Side-chain changes in a minibinder against ribonuclease VapC

The target is ribonuclease VapC: MKALLDVNVLIALLDLNHVHHAKAMKWFQNNLNLGWATCPITENGCIRILSQPKYSNQLSISDAVQRLRTLVASPFYEFVPDGVSLHDSAAVNVSLLSGHRQLTDVYLLALAVNHNMRLATFDGGIPLAPVVGASQSNLVVI

The starting binder is: NKEEDEEEKRRLLKVYQKLMKLIKKSMKENPDLKDDLSDISKKLLQYYIFIQDKPSKQKKFRKFVKKLLKELAKSPEAFIKFVKKVQNQ

Here is the predicted structure of the unmutated complex.
């Protein structure tokens, strides 16, 4: 099953000095043939974080974009446009959200479900229940 | 200098993107070679990520990618044979 990479997995791949770089790269290479994806939210979030003055291994925006371009040149890469919404009750049951900190993770899981993908993440605590049609098969914890 | 390094990054990315597109096409046209082509693309990506902050290695890698494009233009078999030969060094 193809993997949609969350923001933190993308950051770990693009930052050579990230504490999880080796772990992310090993997983990525072992799973590359199954296919992988980004979406606008994960790309924009990754570039924003990497370019912040407070980020320990700060890159310029130009350098962060250049590294993303290197990664997405892969033969197994797919771009996923944003095709779900938090306001759509067919995709997300907002009554099951426990707080604002879950919003991006729930959105990304809903997007992965909509495309028959796995959300690849370091976070084992992403809730399945708010996402209509989600099961453990839509989540891979690296 | 910094301006030359930035231009080298752009030149390398351009030839690398072309190589990856052609590898993808070759995998589709040559299913029997898909595993070898996939393995090569994975190693090229891993190396490119490794050298992103090393300008002198980027310049050498661009020349190597241009050589790989030439070999792939001959045939996917020639390309694979060439890469395996270089990997044994």
């Amino acid at each position: 099953m193809k993997a949609l990479l969350d923001v933190n997995v993308l950051i770990a791949l693009l930052d050579l000095n990230h504490v999880h770089h080796a772990k992310a790269m090993k997983w990525f290479q072992n799973n590359l043939n199954l296919g992988w994806a980004t979406c606008p939210i994960t790309e924009n979030g990754c570039i924003r974080i990497l370019s912040q003055p407070k980020y320990s291994n700060q890159l310029s925006i130009s350098d962060a974009v250049q590294r993303l371009r290197t990664l997405v040149a892969s033969p197994f890469y797919e771009f996923v446009p944003d095709g779900v919404s938090l306001h759509d009750s067919a995709a997300v049951n907002v009554s099951l959200l426990s707080g604002h900190r879950q919003l991006t993770d729930v959105y990304l899981l809903a997007l992965a479900v909509n495309h028959n993908m796995r959300l690849a993440t370091f976070d084992g605590g992403i809730p399945l229940a708010p996402v209509v049609g989600a099961s453990q098969s839509n989540l891979v914890v690296i | 200098n910094k301006e030359e390094d930035e231009e080298e990054k752009r030149r390398l990315l351009k030839v690398y993107q072309k190589l990856m597109k052609l590898i993808k096409k070759s995998m589709k046209e040559n299913p029997d070679l898909k595993d070898d082509l996939s393995d090569i693309s994975k190693k090229l990506l891993q190396y490119y990520i490794f050298i992103q902050d090393k300008p002198s290695k980027q310049k050498k890698f661009r020349k190597f990618v241009k050589k790989l494009l030439k070999e792939l233009a001959k045939s996917p078999e020639a390309f694979i044979k060439f890469v395996k030969k270089v990997q044994n060094q």

All complexes described here are computed models, and each binding outcome is a prediction drawn from them rather than a measurement.

Variant 1 changes the binder by p.Leu13Val, p.Met20His, p.Lys24Met and p.Tyr48Phe, and greatly underperforms the starting design in silico. Originally, Leu13 rests against target Gln66 and Arg69, Met20 against Ala73 and Pro75, Lys24 against Pro75, and Tyr48 against Thr70. The variant cannot be placed reliably, so the cause is unresolved. The starting design remains the parent, the best design so far and the basis for further changes.

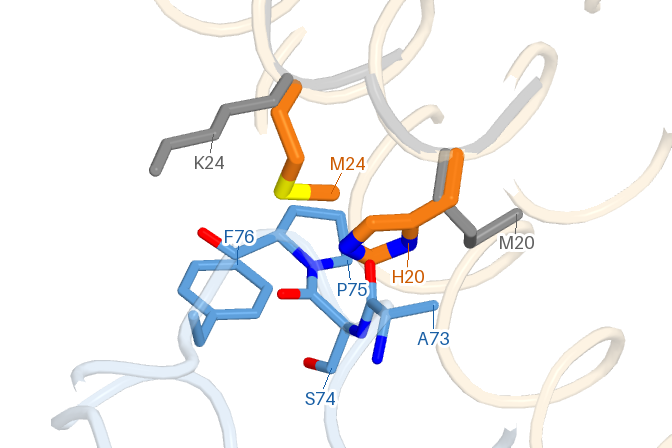
p.Met20His and p.Lys24Met overlaid on the parent's pose near target Ala73 and Pro75, with old side chains gray, new ones orange and target residues blue. Each close-up shows one of several predicted models, with close polar atoms joined by dashes; the description keeps to bonds found in a majority of the models.

Variant 2 carries only p.Leu13Trp and underperforms by a wide margin. No dependable pose emerges. The bulky indole may not fit where leucine lies against target Gln66 and Arg69.

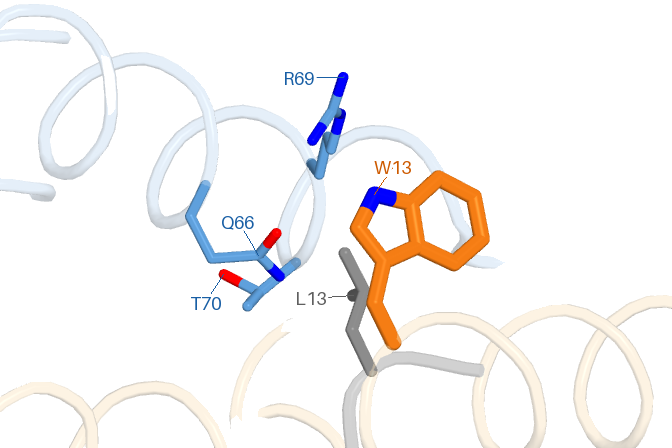
p.Leu13Trp beside target Gln66, Arg69 and Thr70.

With p.Leu13Ile, p.Leu45Ser, p.Tyr48Gln and p.Ile49Val, variant 3 heavily underperforms. In the parent, Leu45 meets target Phe28, Thr70 and Leu71, and Ile49 meets target Met25. Smaller or more polar side chains plausibly cover this hydrophobic patch poorly, though the new pose is too uncertain to tell.

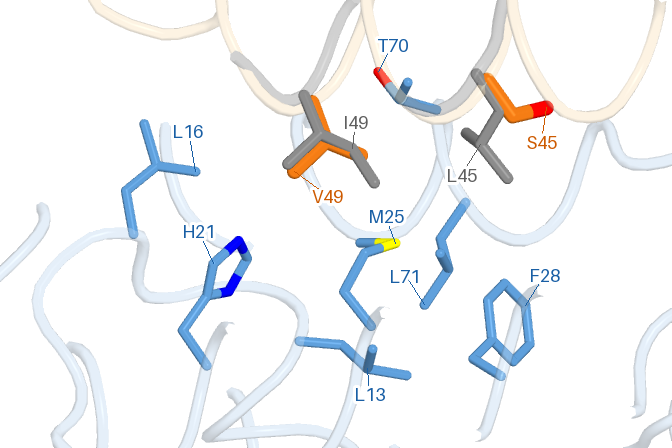
p.Leu45Ser and p.Ile49Val overlaid on the parent's pose near target Met25, Phe28 and Leu71.

Variant 4 combines p.Glu6Lys, p.Lys24Ile, p.Lys42Thr and p.Leu45Ile, and underperforms severely in silico. Reversing the charge of binder Glu6 should ease repulsion from target Asp63, but threonine may lack the reach of Lys42, which touches target Leu32 and hydrogen-bonds to Gln29 and Asn33. Without a trustworthy pose, both ideas remain conjecture.

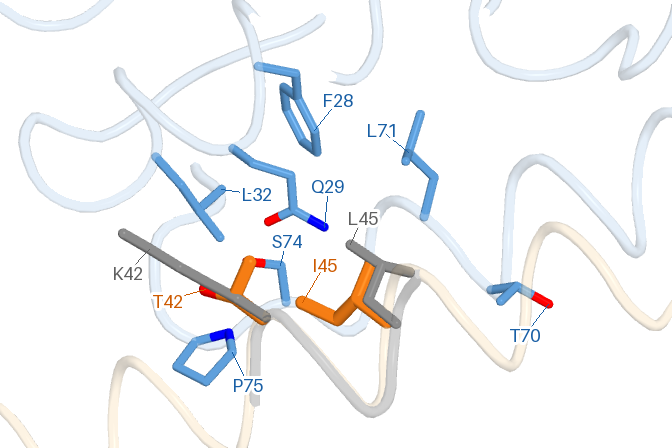
p.Lys42Thr and p.Leu45Ile overlaid on the parent's pose near target Phe28, Gln29 and Leu32.

Variant 5, p.Ser38Ala, outperforms the parent in silico. Alanine gives up serine's hydrogen bond to target Asn33 but stays against Phe76, while binder Met27 loses target Pro75. These contacts alone do not explain the gain. Alanine may better suit both the second helix and the neighboring aromatic ring. The change is carried forward.

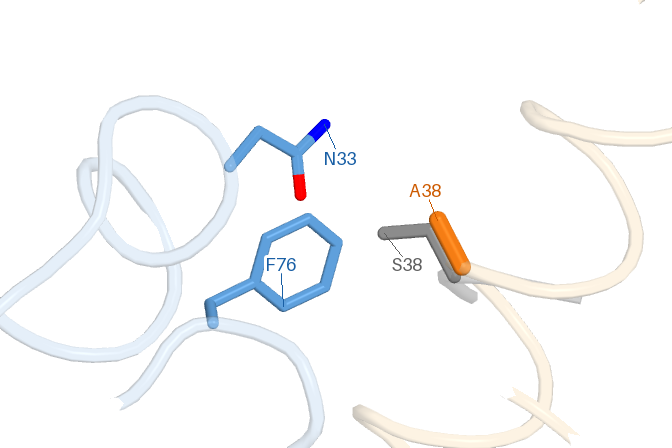
p.Ser38Ala beside target Asn33 and Phe76.

Variant 6 adds p.Met27Tyr and underperforms the new parent. Both side chains lie against target Phe76, so no lost contact accounts for this. Flexible methionine may simply fit there more easily than a rigid phenol.

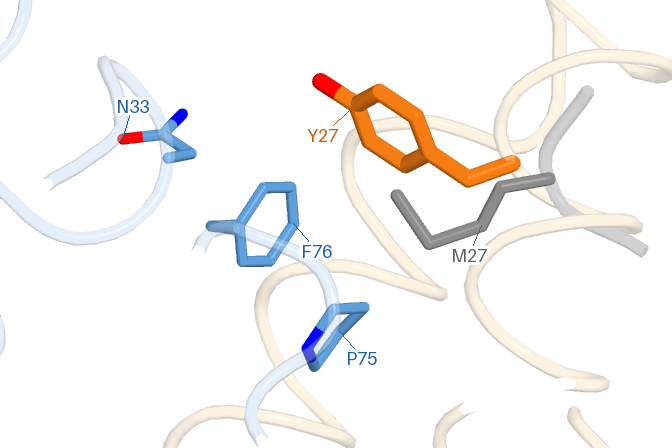
p.Met27Tyr beside target Pro75 and Phe76.

Pairing p.Leu13Phe with p.Ile23Asp, variant 7 strongly underperforms and yields no reliable pose. Phenylalanine may crowd target Gln66 and Arg69. Binder Ile23 only grazes target Pro75, so a charge there could instead disturb the binder's own fold.

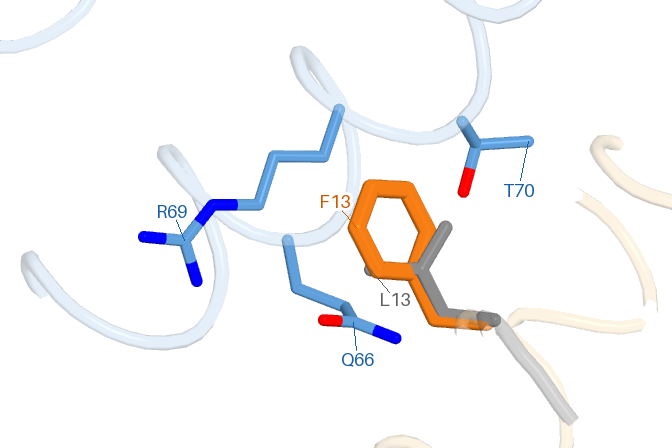
p.Leu13Phe overlaid on the parent's pose near target Gln66, Arg69 and Thr70.

Variant 8 brings p.Glu6Asp, p.Arg10Ala, p.Leu13Phe and p.Gln17Pro, and underperforms by far. Binder Asp6 still faces the like charge of target Asp63, Ala10 loses a faint contact with Gln66, and Phe13 keeps Arg69 but not Gln66. Binder Pro17 touches target Ala73, yet proline lacks a backbone NH and may distort the first helix.

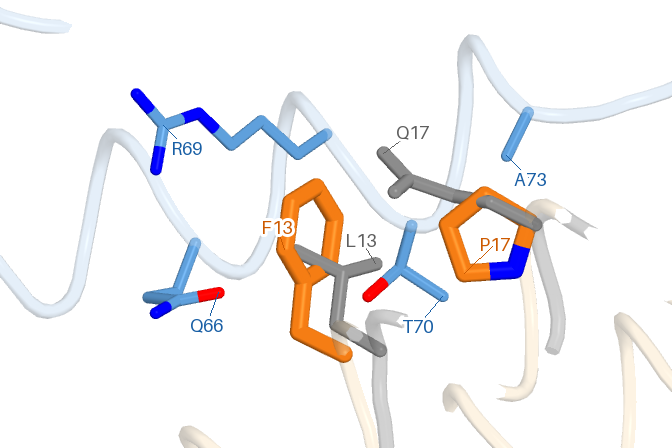
p.Leu13Phe and p.Gln17Pro beside target Gln66, Arg69 and Ala73.

In variant 9, p.Lys34Phe and p.Tyr48Ile together outperform the parent in silico. Binder Lys34 has no lasting target contact, whereas Phe34 settles against target Phe76. Ile48 keeps tyrosine's contact with target Thr70. That threonine gains binder Leu13 but loses Leu45 and a hydrogen bond from Gln52, and binder Met27 regains target Pro75. The new aromatic pairing is a plausible contributor, although neither change is tested alone. Both pass into the parent.

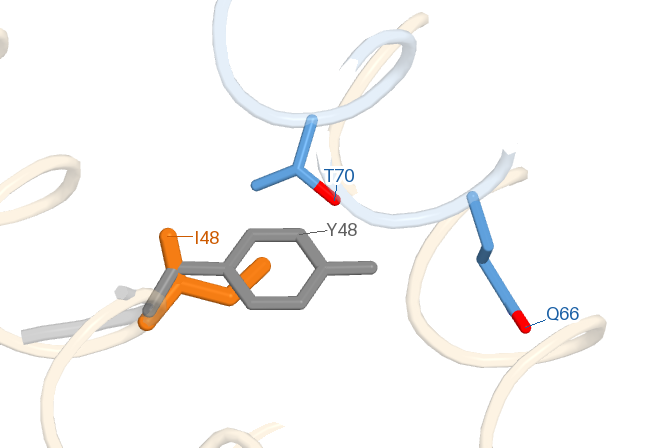
p.Tyr48Ile beside target Gln66 and Thr70.

Variant 10, with p.Lys24Ser, p.Ile48His, p.Ile49Lys and p.Gln52Phe, greatly underperforms. The replaced residues touch target Pro75, Thr70, Met25 and Arg67, respectively. The new pose is uncertain, but trading two isoleucines for polar side chains probably erodes hydrophobic packing.

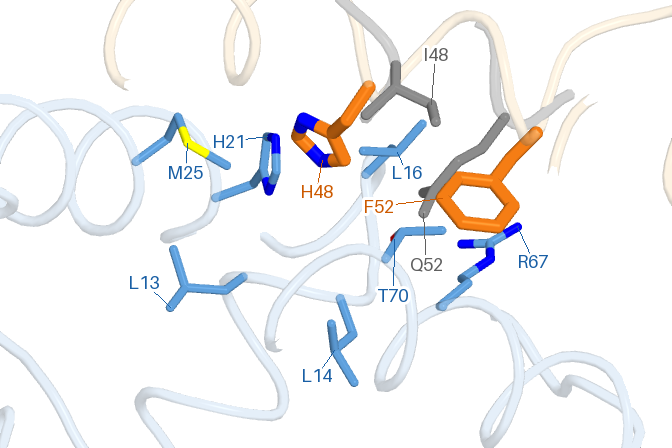
p.Gln52Phe and p.Ile48His beside target Leu16, Met25, Arg67 and Thr70.

Variant 11 makes the changes p.Lys9Arg and p.Leu13Met and underperforms sharply in silico. Binder position 9 exchanges a backbone hydrogen bond to target Gln66 for a salt bridge with Asp63, and Met13 retains target Arg69 and Thr70. Farther away, amid some gains, binder Met20 loses target Pro75 and Met27 loses Phe76. Even conservative changes may thus unsettle packing along the helix.

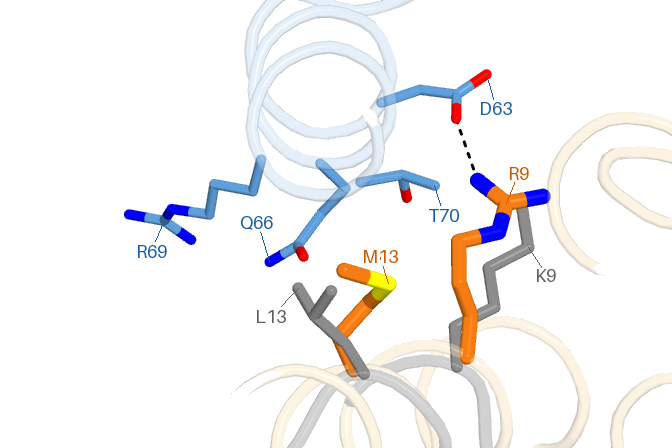
p.Leu13Met and p.Lys9Arg beside target Asp63, Gln66, Arg69 and Thr70.

Carrying p.Arg10Tyr, p.Lys24Arg, p.Lys42Arg and p.Leu45Tyr, variant 12 heavily underperforms. Binder Tyr45 keeps target Phe28 and Leu71 and also reaches Leu32, Trp36 and Ser74, and both it and Arg24 hydrogen-bond to the target backbone. Binder Arg42, however, lacks lysine's hydrogen bonds to target Gln29 and Asn33. That loss, or crowding by the ring, may outweigh the added contacts.

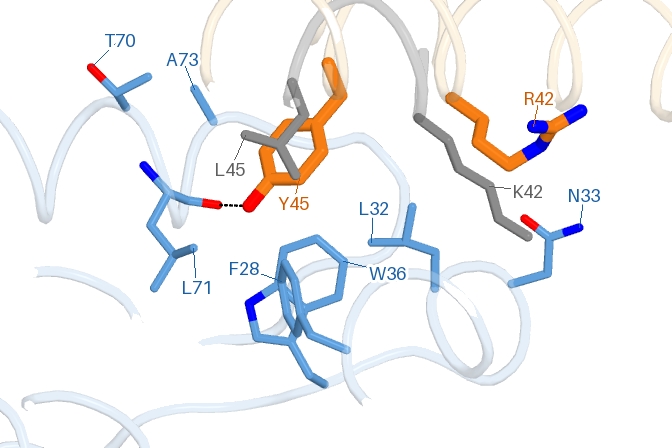
p.Leu45Tyr and p.Lys42Arg beside target Phe28, Leu32, Asn33, Trp36 and Leu71.

Variant 13 joins p.Lys24Met to p.Ile48Gln and underperforms by a large margin. Binder Met24 spreads from target Pro75 onto Ala73 and Ser74, while Gln48 hardly reaches Thr70. The binder shifts, forming salt bridges with target Asp63 and Arg67 but losing the packing of its Leu13, Tyr16 and Met20 on Arg69, Ala73 and Pro75. The new charge pairs appear to be a poor substitute.

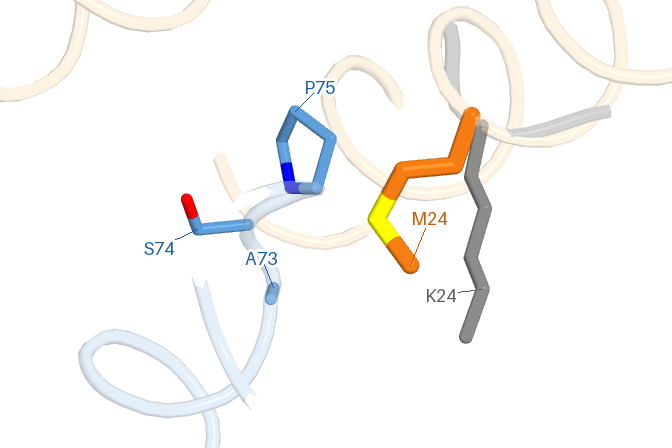
p.Lys24Met near target Ala73, Ser74 and Pro75, with the parent overlaid on the new pose.

Variant 14 introduces p.Ser41His, p.Gln46Lys, p.Ser56Lys and p.Lys66Glu, and outperforms the parent in silico. Where binder Ser41 touches only target Pro75, histidine also contacts Leu32, Ser74 and Phe76 and hydrogen-bonds to Ser74. Its polar ring seems well suited to this mixed surface. Binder Lys46 lies against target Met25, whereas glutamine only brushes Gln29. Binder Tyr16, Leu45 and Ile49 gain packing too, although Lys42 loses its hydrogen bond to target Asn33. Binder positions 56 and 66 make no steady target contact, but their share cannot be separated out. All four changes are kept.

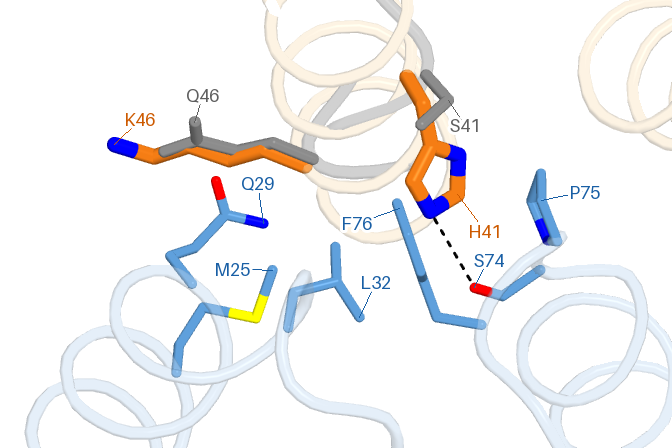
p.Ser41His and p.Gln46Lys beside target Met25, Leu32, Ser74, Pro75 and Phe76.

With p.Asn1Ser and p.Asp35Gln, variant 15 performs about level with the parent. Neither original residue holds a target contact, and Gln35 merely skims target Asn33, which fits the neutral result. The parent stays as it is.

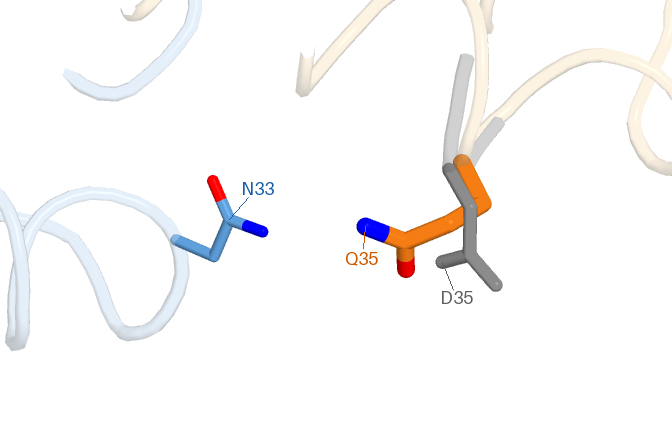
p.Asp35Gln beside target Asn33.

Variant 16 combines p.Gln17Asn, p.Lys46Arg, p.Ile48Val and p.Asp53Lys, and greatly underperforms in silico. Binder position 46 moves from target Met25 to Gln29, and Lys53 places a positive charge near target Arg67. Val48 still meets target Thr70, but binder Tyr16 no longer does, and Met20 loses target Pro75. Repulsion and thinner packing may both contribute.

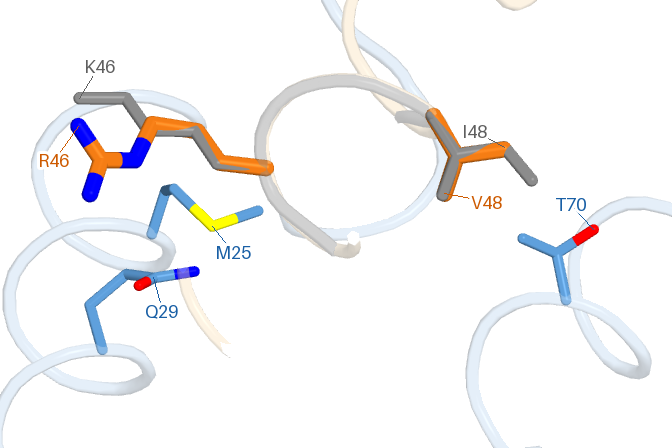
p.Lys46Arg and p.Ile48Val beside target Met25, Gln29 and Thr70.

The best design is variant 14, which far outperforms the start in silico and has a confidently predicted interface. It carries p.Lys34Phe, p.Ser38Ala, p.Ser41His, p.Gln46Lys, p.Tyr48Ile, p.Ser56Lys and p.Lys66Glu.

Its sequence is: NKEEDEEEKRRLLKVYQKLMKLIKKSMKENPDLFDDLADIHKKLLKYIIFIQDKPKKQKKFRKFVEKLLKELAKSPEAFIKFVKKVQNQ

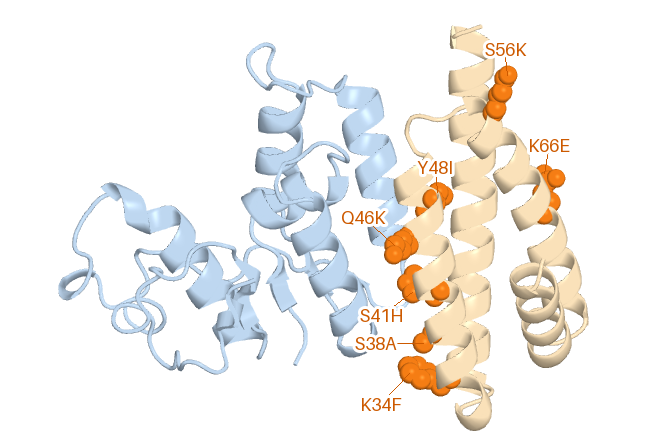
The whole final complex, with the target pale blue, the binder pale orange and side chains that differ from the start as orange spheres.

The predictions favor a binder whose two contact helices cover VapC's exposed hydrophobic surface with closely fitted side chains. Around target Pro75 and Phe76, they favor methionines at binder positions 20 and 27, an aromatic ring at 34, a small nonpolar residue at 38 and a hydrogen-bonding ring at 41. Across target Met25, Phe28, Leu32, Thr70 and Leu71, they favor the binder's aliphatic Leu45, Ile48 and Ile49, flanked by the long chains of Lys42 and Lys46. On the first helix, Leu13 fits against target Arg69 and Thr70, and Lys9 pairs with target Asp63.

The models disfavor tryptophan at binder position 13 and tyrosine at 27. Less certainly, because these changes come in groups, they also disfavor other replacements of Leu13, Lys42 or Leu45, polar residues at 48 or 49, proline within the first helix, and positive charge near target Arg67.